Nanobody substitutions against a bacterial RelE/StbE replicon stabilization toxin

Target toxin: MSKDNTHKITWTNKAQKDLRKIPINNVKQILIKIDELEHPRNKWSKKIEKLAKHQYDYRMRVGNYRVMFDLNKTAKIVHIEKIGKRDGNTY

Starting nanobody, numbered sequentially rather than by an antibody scheme: QVQLVESGGGLVQAGGSLRLSCAASGSGFYPVRAGWYRQAPGKERELVAAIRGNGGINYADSVKGRFTISRDNAKNTVYLQMNSLKPEDTAVYYCNFKVWRLGSPRISKGAYWGKGTPVTVSS

Computed backbone of the complex, before any changes:
């Protein structure tokens, strides 16, 4: 069996609605980065932060956008929870 | 719906060159990987070259240094420049696109294949 540690990407309804509000060039970049999550690494890039005491496991930066996701290594699932813009929601 | 149109195959003398093209058309999809596979009679389909959305490129060892993959993101088109062709390169060449589809209400992954374009390299 040649498939090793490939994870399935799943999406909340919220995350799907969030994507539809985002300009197409940003959607393209976000989807490329999400595709890379299918192959989890022992060391995440500096753009991915593990969140402590939070309802989501991780936050990934893509330009001015943030992708919130959960990782289940046992089930091999990456669950995309929401996608938001950094600006006014950060401060 | 994604439709793939391949072109550029044909007959060529050993040592010659060909350039394959594959254009993906349709709406509501976002490519994350594109590439070329080939299948000679009696053999399994094998990867020739692939290019990822982040720009990462993979080649089969048998074509390194002779083949070059490139992509035009604006046209959703992938190219394979095939130089120094050998009779062993004779095969049907298939393009492949892996995409995200933003269907309503569901986002999903899709993999799409061209019908194939024959390449024959004569001695």
């Amino acid at each position: 069996m040649s498939k090793d540690n490939t994870h399935k990407i799943t999406w909340t309804n919220k995350a799907q609605k969030d994507l539809r509000k985002i300009p197409i060039n940003n959607v393209k970049q976000i989807l490329i980065k999400i595709d890379e999550l299918e192959h989890p690494r022992n060391k995440w890039s500096k753009k991915i932060e593990k969140l402590a005491k939070h309802q989501y496991d991780y936050r990934m930066r893509v330009g001015n956008y943030r992708v919130m996701f959960d990782l289940n290594k046992t089930a091999k699932i990456v669950h995309i929870e929401k996608i938001g813009k950094r600006d006014g929601n950060t401060y | 719906q994604v439709q793939l149109v391949e072109s550029g195959g044909g007959l060529v003398q050993a040592g010659g060159s060909l350039r394959l093209s594959c254009a993906a058309s349709g709406s509501g999809f976002y490519p994350v990987r594109a590439g070329w596979y080939r299948q000679a009679p009696g053999k399994e389909r094998e990867l020739v070259a692939a290019i990822r959305g982040n720009g990462g490129i993979n080649y089969a060892d048998s074509v390194k240094g002779r083949f070059t993959i490139s992509r035009d993101n604006a046209k959703n088109t992938v190219y394979l420049q095939m130089n120094s062709l050998k009779p062993e390169d004779t095969a049907v060449y298939y393009c492949n696109f892996k995409v995200w589809r933003l269907g309503s209400p569901r986002i999903s992954k899709g993999a799409y294949w061209g019908k194939g374009t024959p390449v024959t390299v004569s001695s």

All structures and changes in binding described here were predicted by computation, and none was confirmed by measurement.

1. Once P105T and I107T were made in CDR3, the binder was predicted to grip the target more tightly. T107 kept isoleucine's contact with target W11 and its backbone hydrogen bond to Q16, while its hydroxyl added bonds to target Q16 and R20. The backbones of binder S104 and R106 also engaged R20, whereas position 105 remained peripheral. The added polar contacts probably helped, though neither substitution was tested alone. This became the running best.

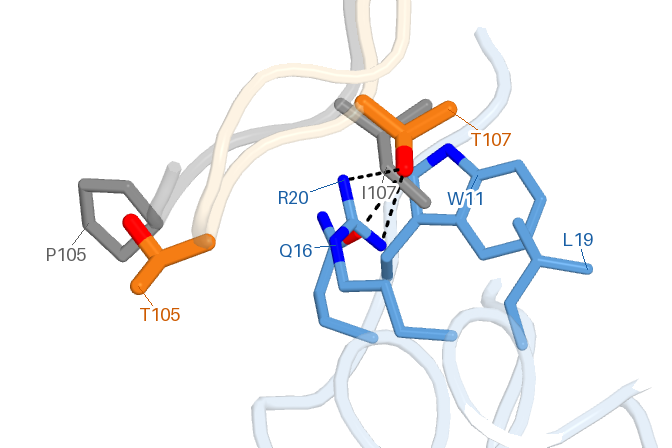
I107T and P105T beside target W11, Q16, L19 and R20, with old side chains gray, new ones orange and target residues blue. These views use one predicted model apiece and draw its polar contacts as dashes; the text follows the consensus of the predictions, so the two can differ.

2. Following Y30V in CDR1 and R52E in CDR2, the binder was predicted to bind more strongly. The smaller valine still rested against target K28 and L31 but no longer reached I24, and binder T107 gained contact with target L19. Position 52 had no lasting contact with either charge. These shifts did not clearly explain the gain. Both substitutions were carried forward.

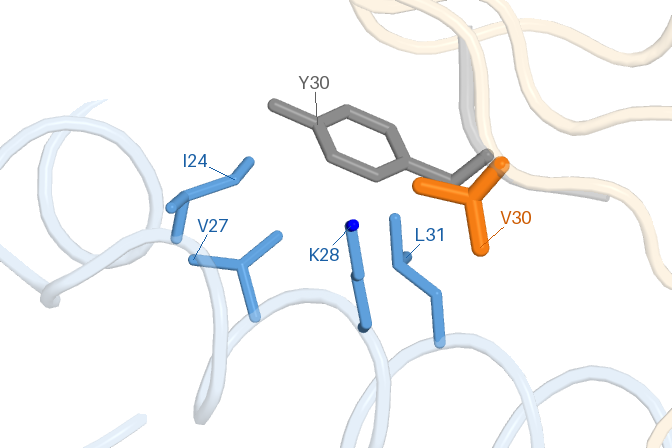
Y30V beside target I24, V27, K28 and L31.

3. The thing to know about V32N in CDR1, with W100F and R106W in CDR3, was that they greatly weakened the predicted interaction. The variant could not be placed reliably. Binder V32 had lain against target I32 and D35, while W100 had spanned I9, W11, L31, I34 and D35 and hydrogen-bonded to the L31 backbone. Phenylalanine is smaller and lacks that donor, a plausible contributor. The running best stood.

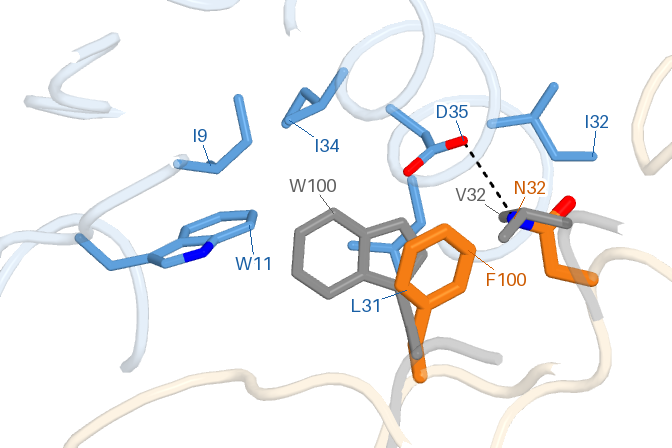
W100F and V32N beside target I9, W11, L31, I32, I34 and D35.

4. Due to G53T in CDR2, with L102W and G103I in CDR3, the modelled interaction was severely undermined, and no trustworthy pose emerged. Binder G53 had grazed target I32, L102 had touched V27 and L31, and the G103 backbone had bonded to R20. Every substitution added bulk, so crowding or lost glycine flexibility may have been responsible. None was kept.

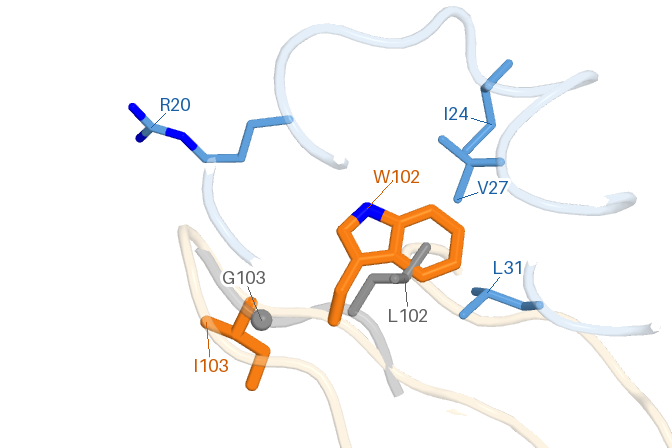
L102W and G103I beside target R20, I24, V27 and L31.

5. W100F, S104N and T107N, all in CDR3, were a large loss for predicted binding. The binder's position became uncertain. Phenylalanine again displaced the broadly contacting tryptophan, and asparagine lacked the methyl group that may have suited T107 to target W11 and L19. Blame could not be apportioned, and the variant was dropped.

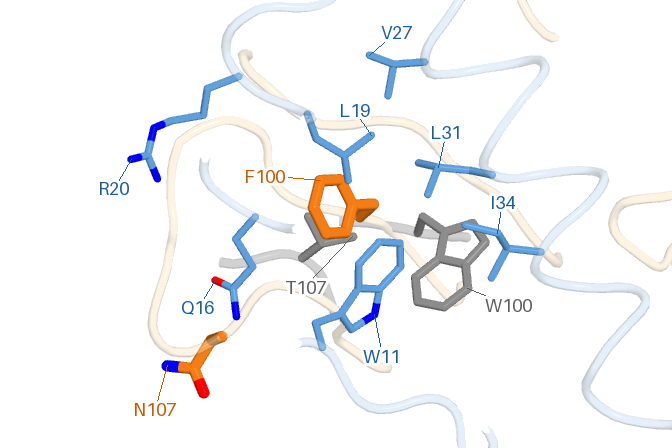
W100F and T107N beside target W11, Q16, L19, R20, V27, L31 and I34.

6. Once V30I and V32Y in CDR1 and L102Q in CDR3 were made, the binder was expected to grip far more loosely than the running best. No dependable complex was obtained. Larger side chains may have crowded the target helix around K28, L31 and I32, while glutamine put a polar group where leucine had met greasy target V27 and L31. The running best remained.

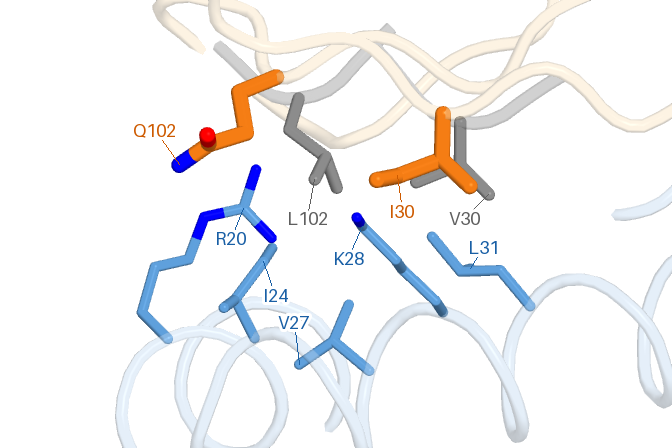
L102Q and V30I, laid onto the earlier design's pose, beside target R20, I24, V27, K28 and L31.

7. Following A34Q in CDR1, with S104P and T107V in CDR3, predicted binding was about as strong as before. Binder position 34 stayed out of contact, and P104 preserved the backbone bond to target R20. Valine, threonine's shape without the hydroxyl, kept target W11 and the backbone bond to Q16 but lost L19 and the side-chain hydrogen bonds. Those were either dispensable or offset by the other substitutions. Nothing was carried forward.

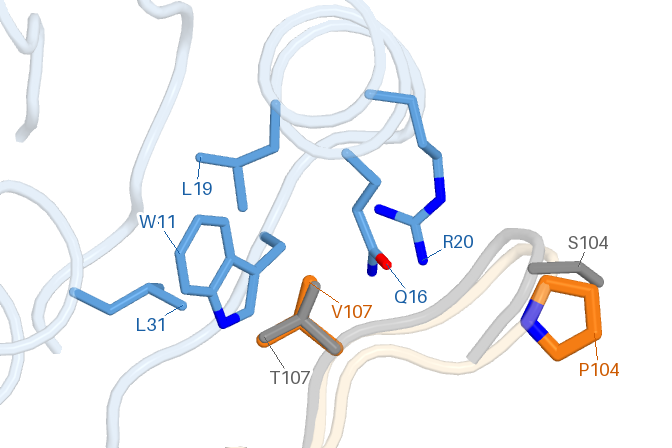
T107V and S104P beside target W11, Q16, L19, R20 and L31.

8. The thing to know about N54F in CDR2 and L102I in CDR3 was that they weakened the predicted interaction. F54 traded a hydrogen bond to target E36 for packing against I32, K33 and E36, and I102 lost target V27. The bond to target R20 moved from binder G103 to T105, and T107 lost target W11 and a bond to Q16. The new packing apparently did not repay these losses, and the pair was discarded.

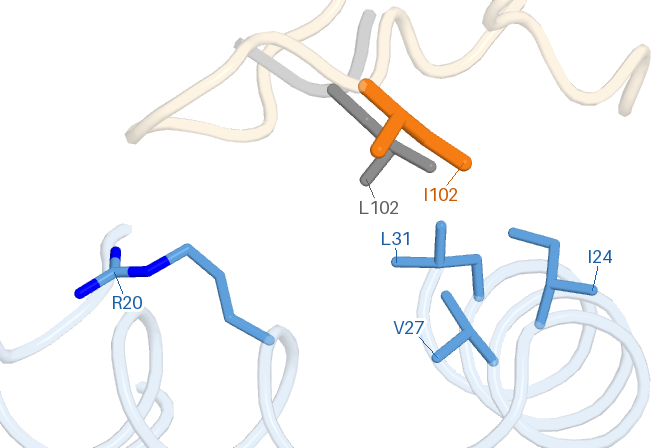
L102I beside target R20, I24, V27 and L31.

9. With T105G and T107V in CDR3, the modelled strength of the interaction was essentially undisturbed. The G105 backbone bonded to target R20, while binder G103, S104 and R106 let go of it. V107 again held target W11 and Q16 without a hydroxyl. The loop seemed able to engage R20 in more than one way. The running best was retained.

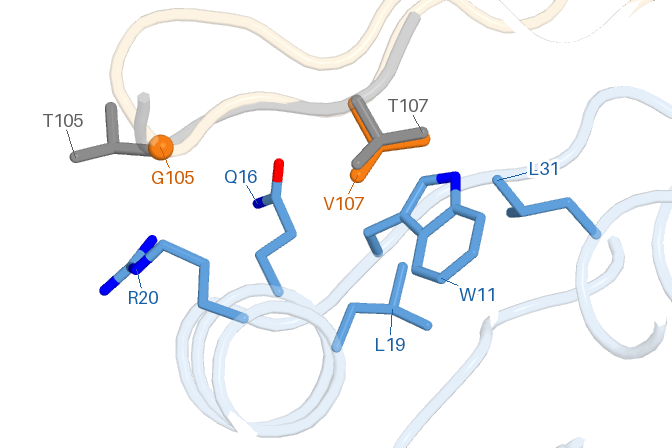
T107V and T105G beside target W11, Q16, L19, R20 and L31.

10. A34Q in CDR1, with S104P and S108T in CDR3, was a gain for predicted binding. Binder positions 34 and 108 made no persistent contact before or after, and P104 kept serine's backbone bond to target R20, so contacts did not explain the gain. Proline may have steadied the loop, but it also appeared in the neutral step 7, so keeping T107 or adding T108 probably mattered. This became the running best.

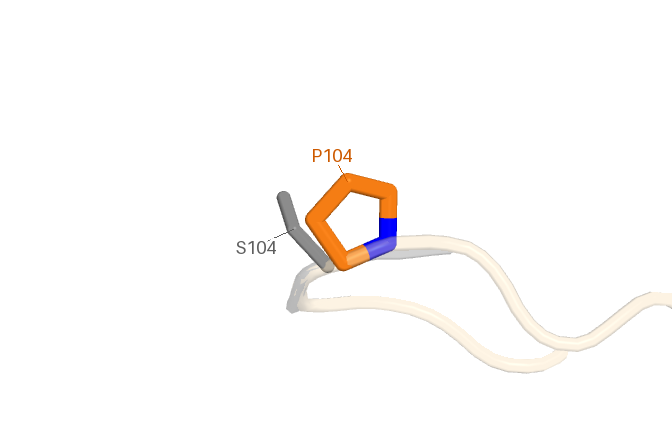
S104P, with no target residue close enough to be drawn.

11. Once N54V in CDR2 and P104K and T107D in CDR3 were made, the predicted grip was much looser. V54 touched target E36 without hydrogen bonding, K104 only brushed R20, and D107 gave up its hold on Q16, L19, R20 and L31. Binder K98 also lost a salt bridge to target E38, and R106 its bond to R20. Aspartate probably suited the partly greasy site poorly, and lysine may have repelled R20. None was adopted.

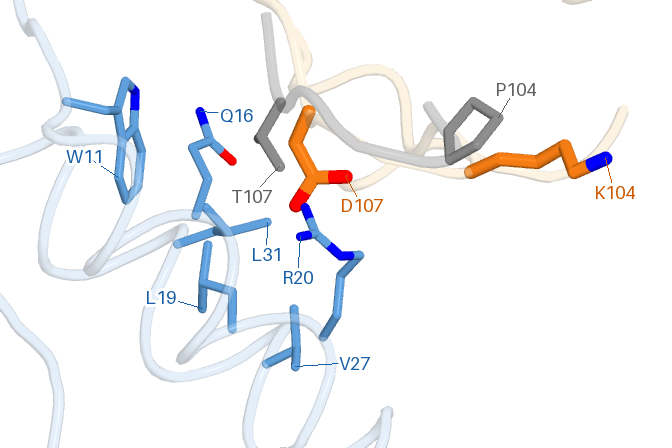
T107D and P104K beside target W11, Q16, L19, R20, V27 and L31.

12. Following K98Y, W100G and G103W in CDR3, the binder was predicted to bind far more weakly. It found no convincing placement. Tyrosine removed the charge that had paired with target E38, glycine removed the whole ring that had covered target I9, W11 and L31, and tryptophan added bulk near R20. Any of these could have been costly, and the running best stood.

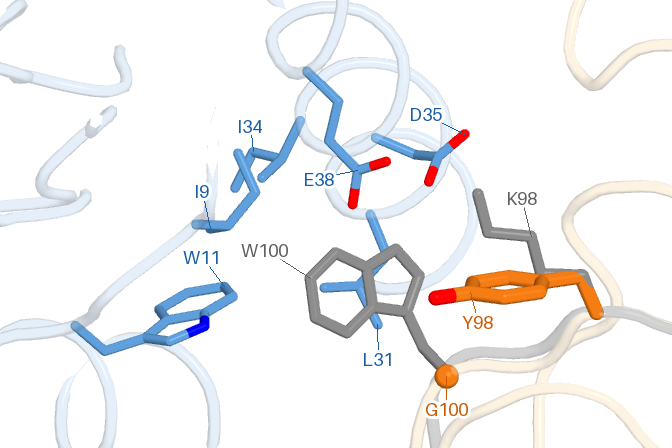
W100G and K98Y, laid onto the earlier design's pose, beside target I9, W11, L31, I34, D35 and E38.

13. The thing to know about E52R in CDR2 and A111E in CDR3 was that they left predicted binding roughly unchanged. Neither position contacted the target consistently. Binder K98 lost its salt bridge to target E38, and T107 a bond to Q16, suggesting that neither link was essential. The pair was not kept.

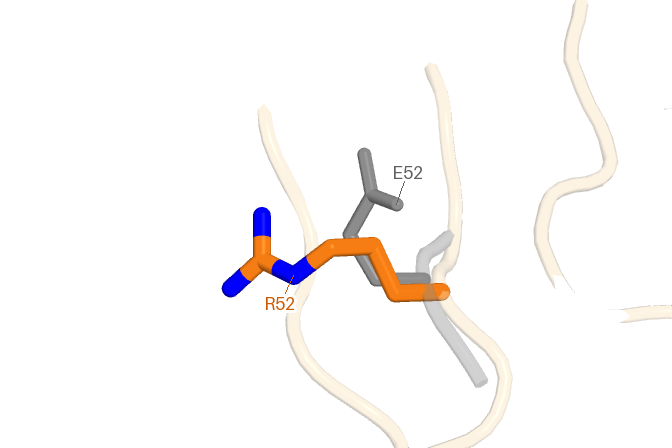
E52R, with no target residue near enough to be drawn.

14. Due to L102W, P104A and K109D in CDR3, the computed interaction was badly undermined. No reliable pose remained. Binder K109 had formed salt bridges with target D35 and E38, so aspartate would likely have turned attraction into repulsion. W102 may also have been too large beside target L31, as in step 4. The variant was set aside.

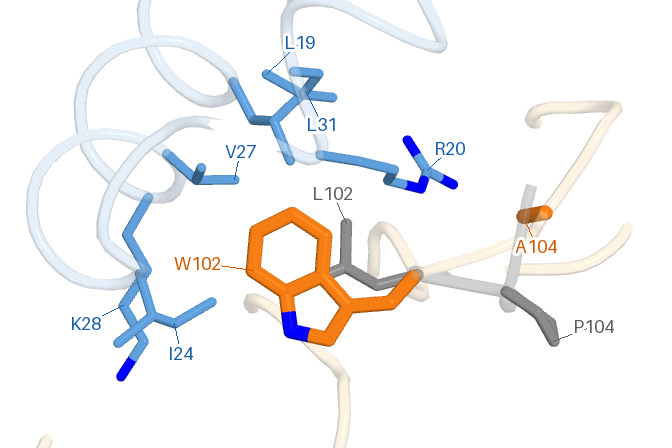
L102W and P104A, laid onto the earlier design's pose, beside target L19, R20, I24, V27, K28 and L31.

15. E52R in CDR2 with R101N in CDR3 was a loss for predicted binding. Neither position held a stable contact. Binder K98 lost its bridge to target E38, but that also happened in the neutral step 13. The contrast pointed tentatively to R101N or the absence of A111E, for reasons the contacts did not reveal. The running best stayed.

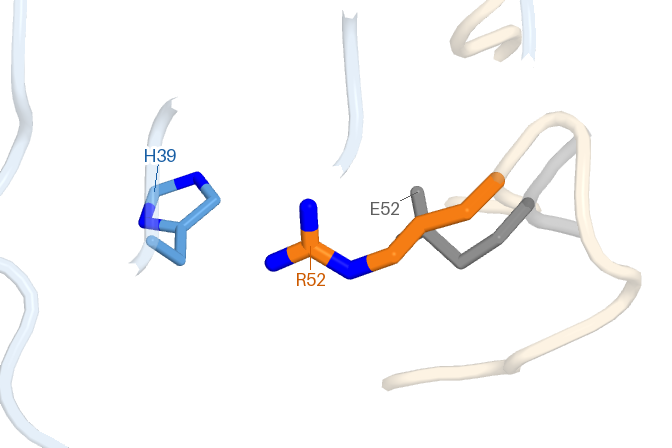
E52R beside target H39.

16. Once T105I and R106P were made in CDR3, the binder was expected to grip much more loosely. Both new residues only skimmed target Q16, and the backbone bond from position 106 to target R20 vanished. Binder T107 lost target L19, and K98 lost E38. Proline restricts backbone geometry and may have bent the loop unfavorably here, though I105 could have contributed. Neither was retained.

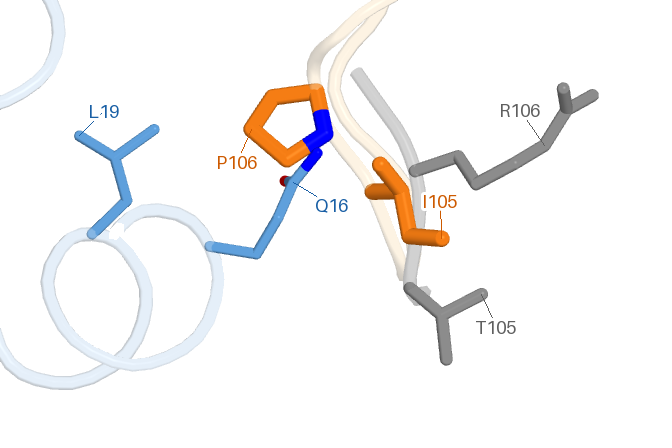
R106P and T105I beside target Q16 and L19, with the old binder laid onto the new pose.

17. Following L102M and T107R in CDR3, modelled binding was far weaker. M102 still touched target L31. R107 kept target L19, L31 and the backbone bond to Q16, but lost threonine's side-chain bonds. Binder G103 and P104 released target R20 as T105 engaged it, and W100 lost target D35. Since valine had been tolerated at 107, arginine's length and charge near R20 were likelier problems than the missing hydroxyl. The pair was rejected.

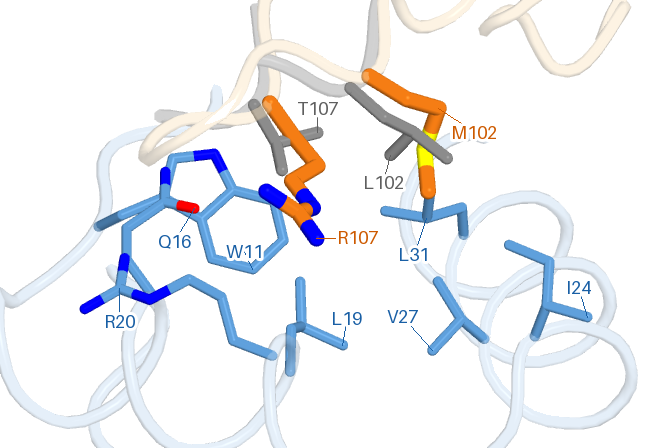
T107R and L102M beside target W11, Q16, L19, R20, I24, V27 and L31.

18. The thing to know about N54D in CDR2 and W100Y in CDR3 was that they sharply weakened the predicted interaction. D54 replaced a hydrogen bond with a negative charge close to the likewise negative target E36. Y100 kept target L31 and hydrogen-bonded to D35, but lost I9, W11, I34 and the bond to the L31 backbone. Repulsion and reduced hydrophobic coverage probably both contributed. The running best was unchanged.

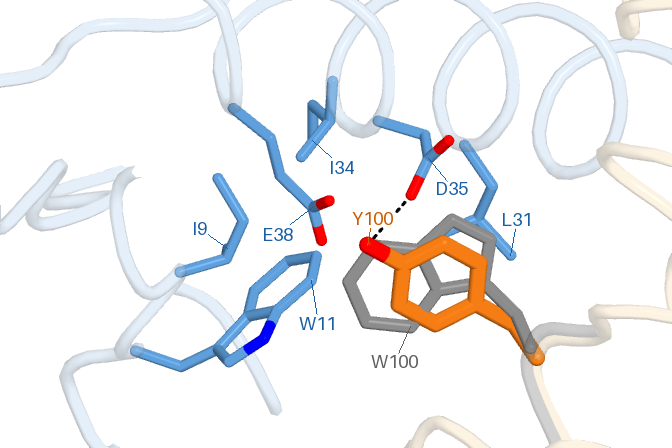
W100Y beside target I9, W11, L31, I34, D35 and E38.

The best design overall came from step 10 and carried Y30V, A34Q, R52E, S104P, P105T, I107T and S108T. It was predicted to bind far better than the start, with moderate confidence in the modelled interface.

Final nanobody: QVQLVESGGGLVQAGGSLRLSCAASGSGFVPVRQGWYRQAPGKERELVAAIEGNGGINYADSVKGRFTISRDNAKNTVYLQMNSLKPEDTAVYYCNFKVWRLGPTRTTKGAYWGKGTPVTVSS

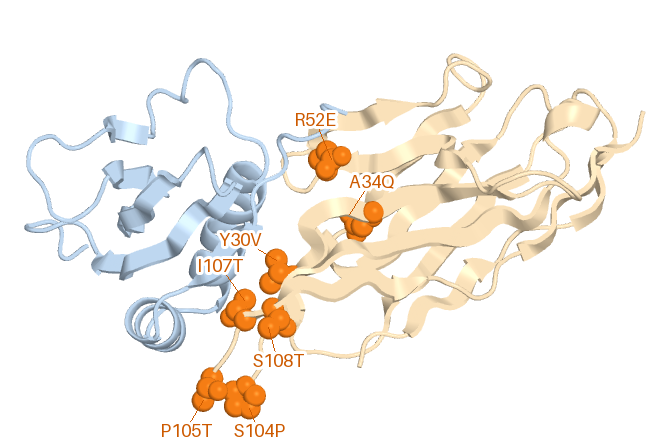
The final complex, with the target pale blue, the binder pale orange and side chains that differ from the start as orange spheres.

The predictions favored a binder that covered the target's hydrophobic patch at I9, W11, L31 and I34 with W100, supported by modest aliphatic side chains at binder positions 30, 32 and 102. Along the target's acidic edge, they favored neutral, polar N54 against E36 and positive K109 against D35 and E38, with K98 a less essential partner for E38. At target Q16, L19 and R20, they favored compact T107, with valine tolerated, and a loop through G103, P104 and R106 that offered its backbone to R20. They disfavored variants with a smaller residue at binder position 100, bulk at 32, 102 or 103, proline at 106, charge at 107, or acids facing the target's acids. Because substitutions always came in groups, each single-position preference remained an inference.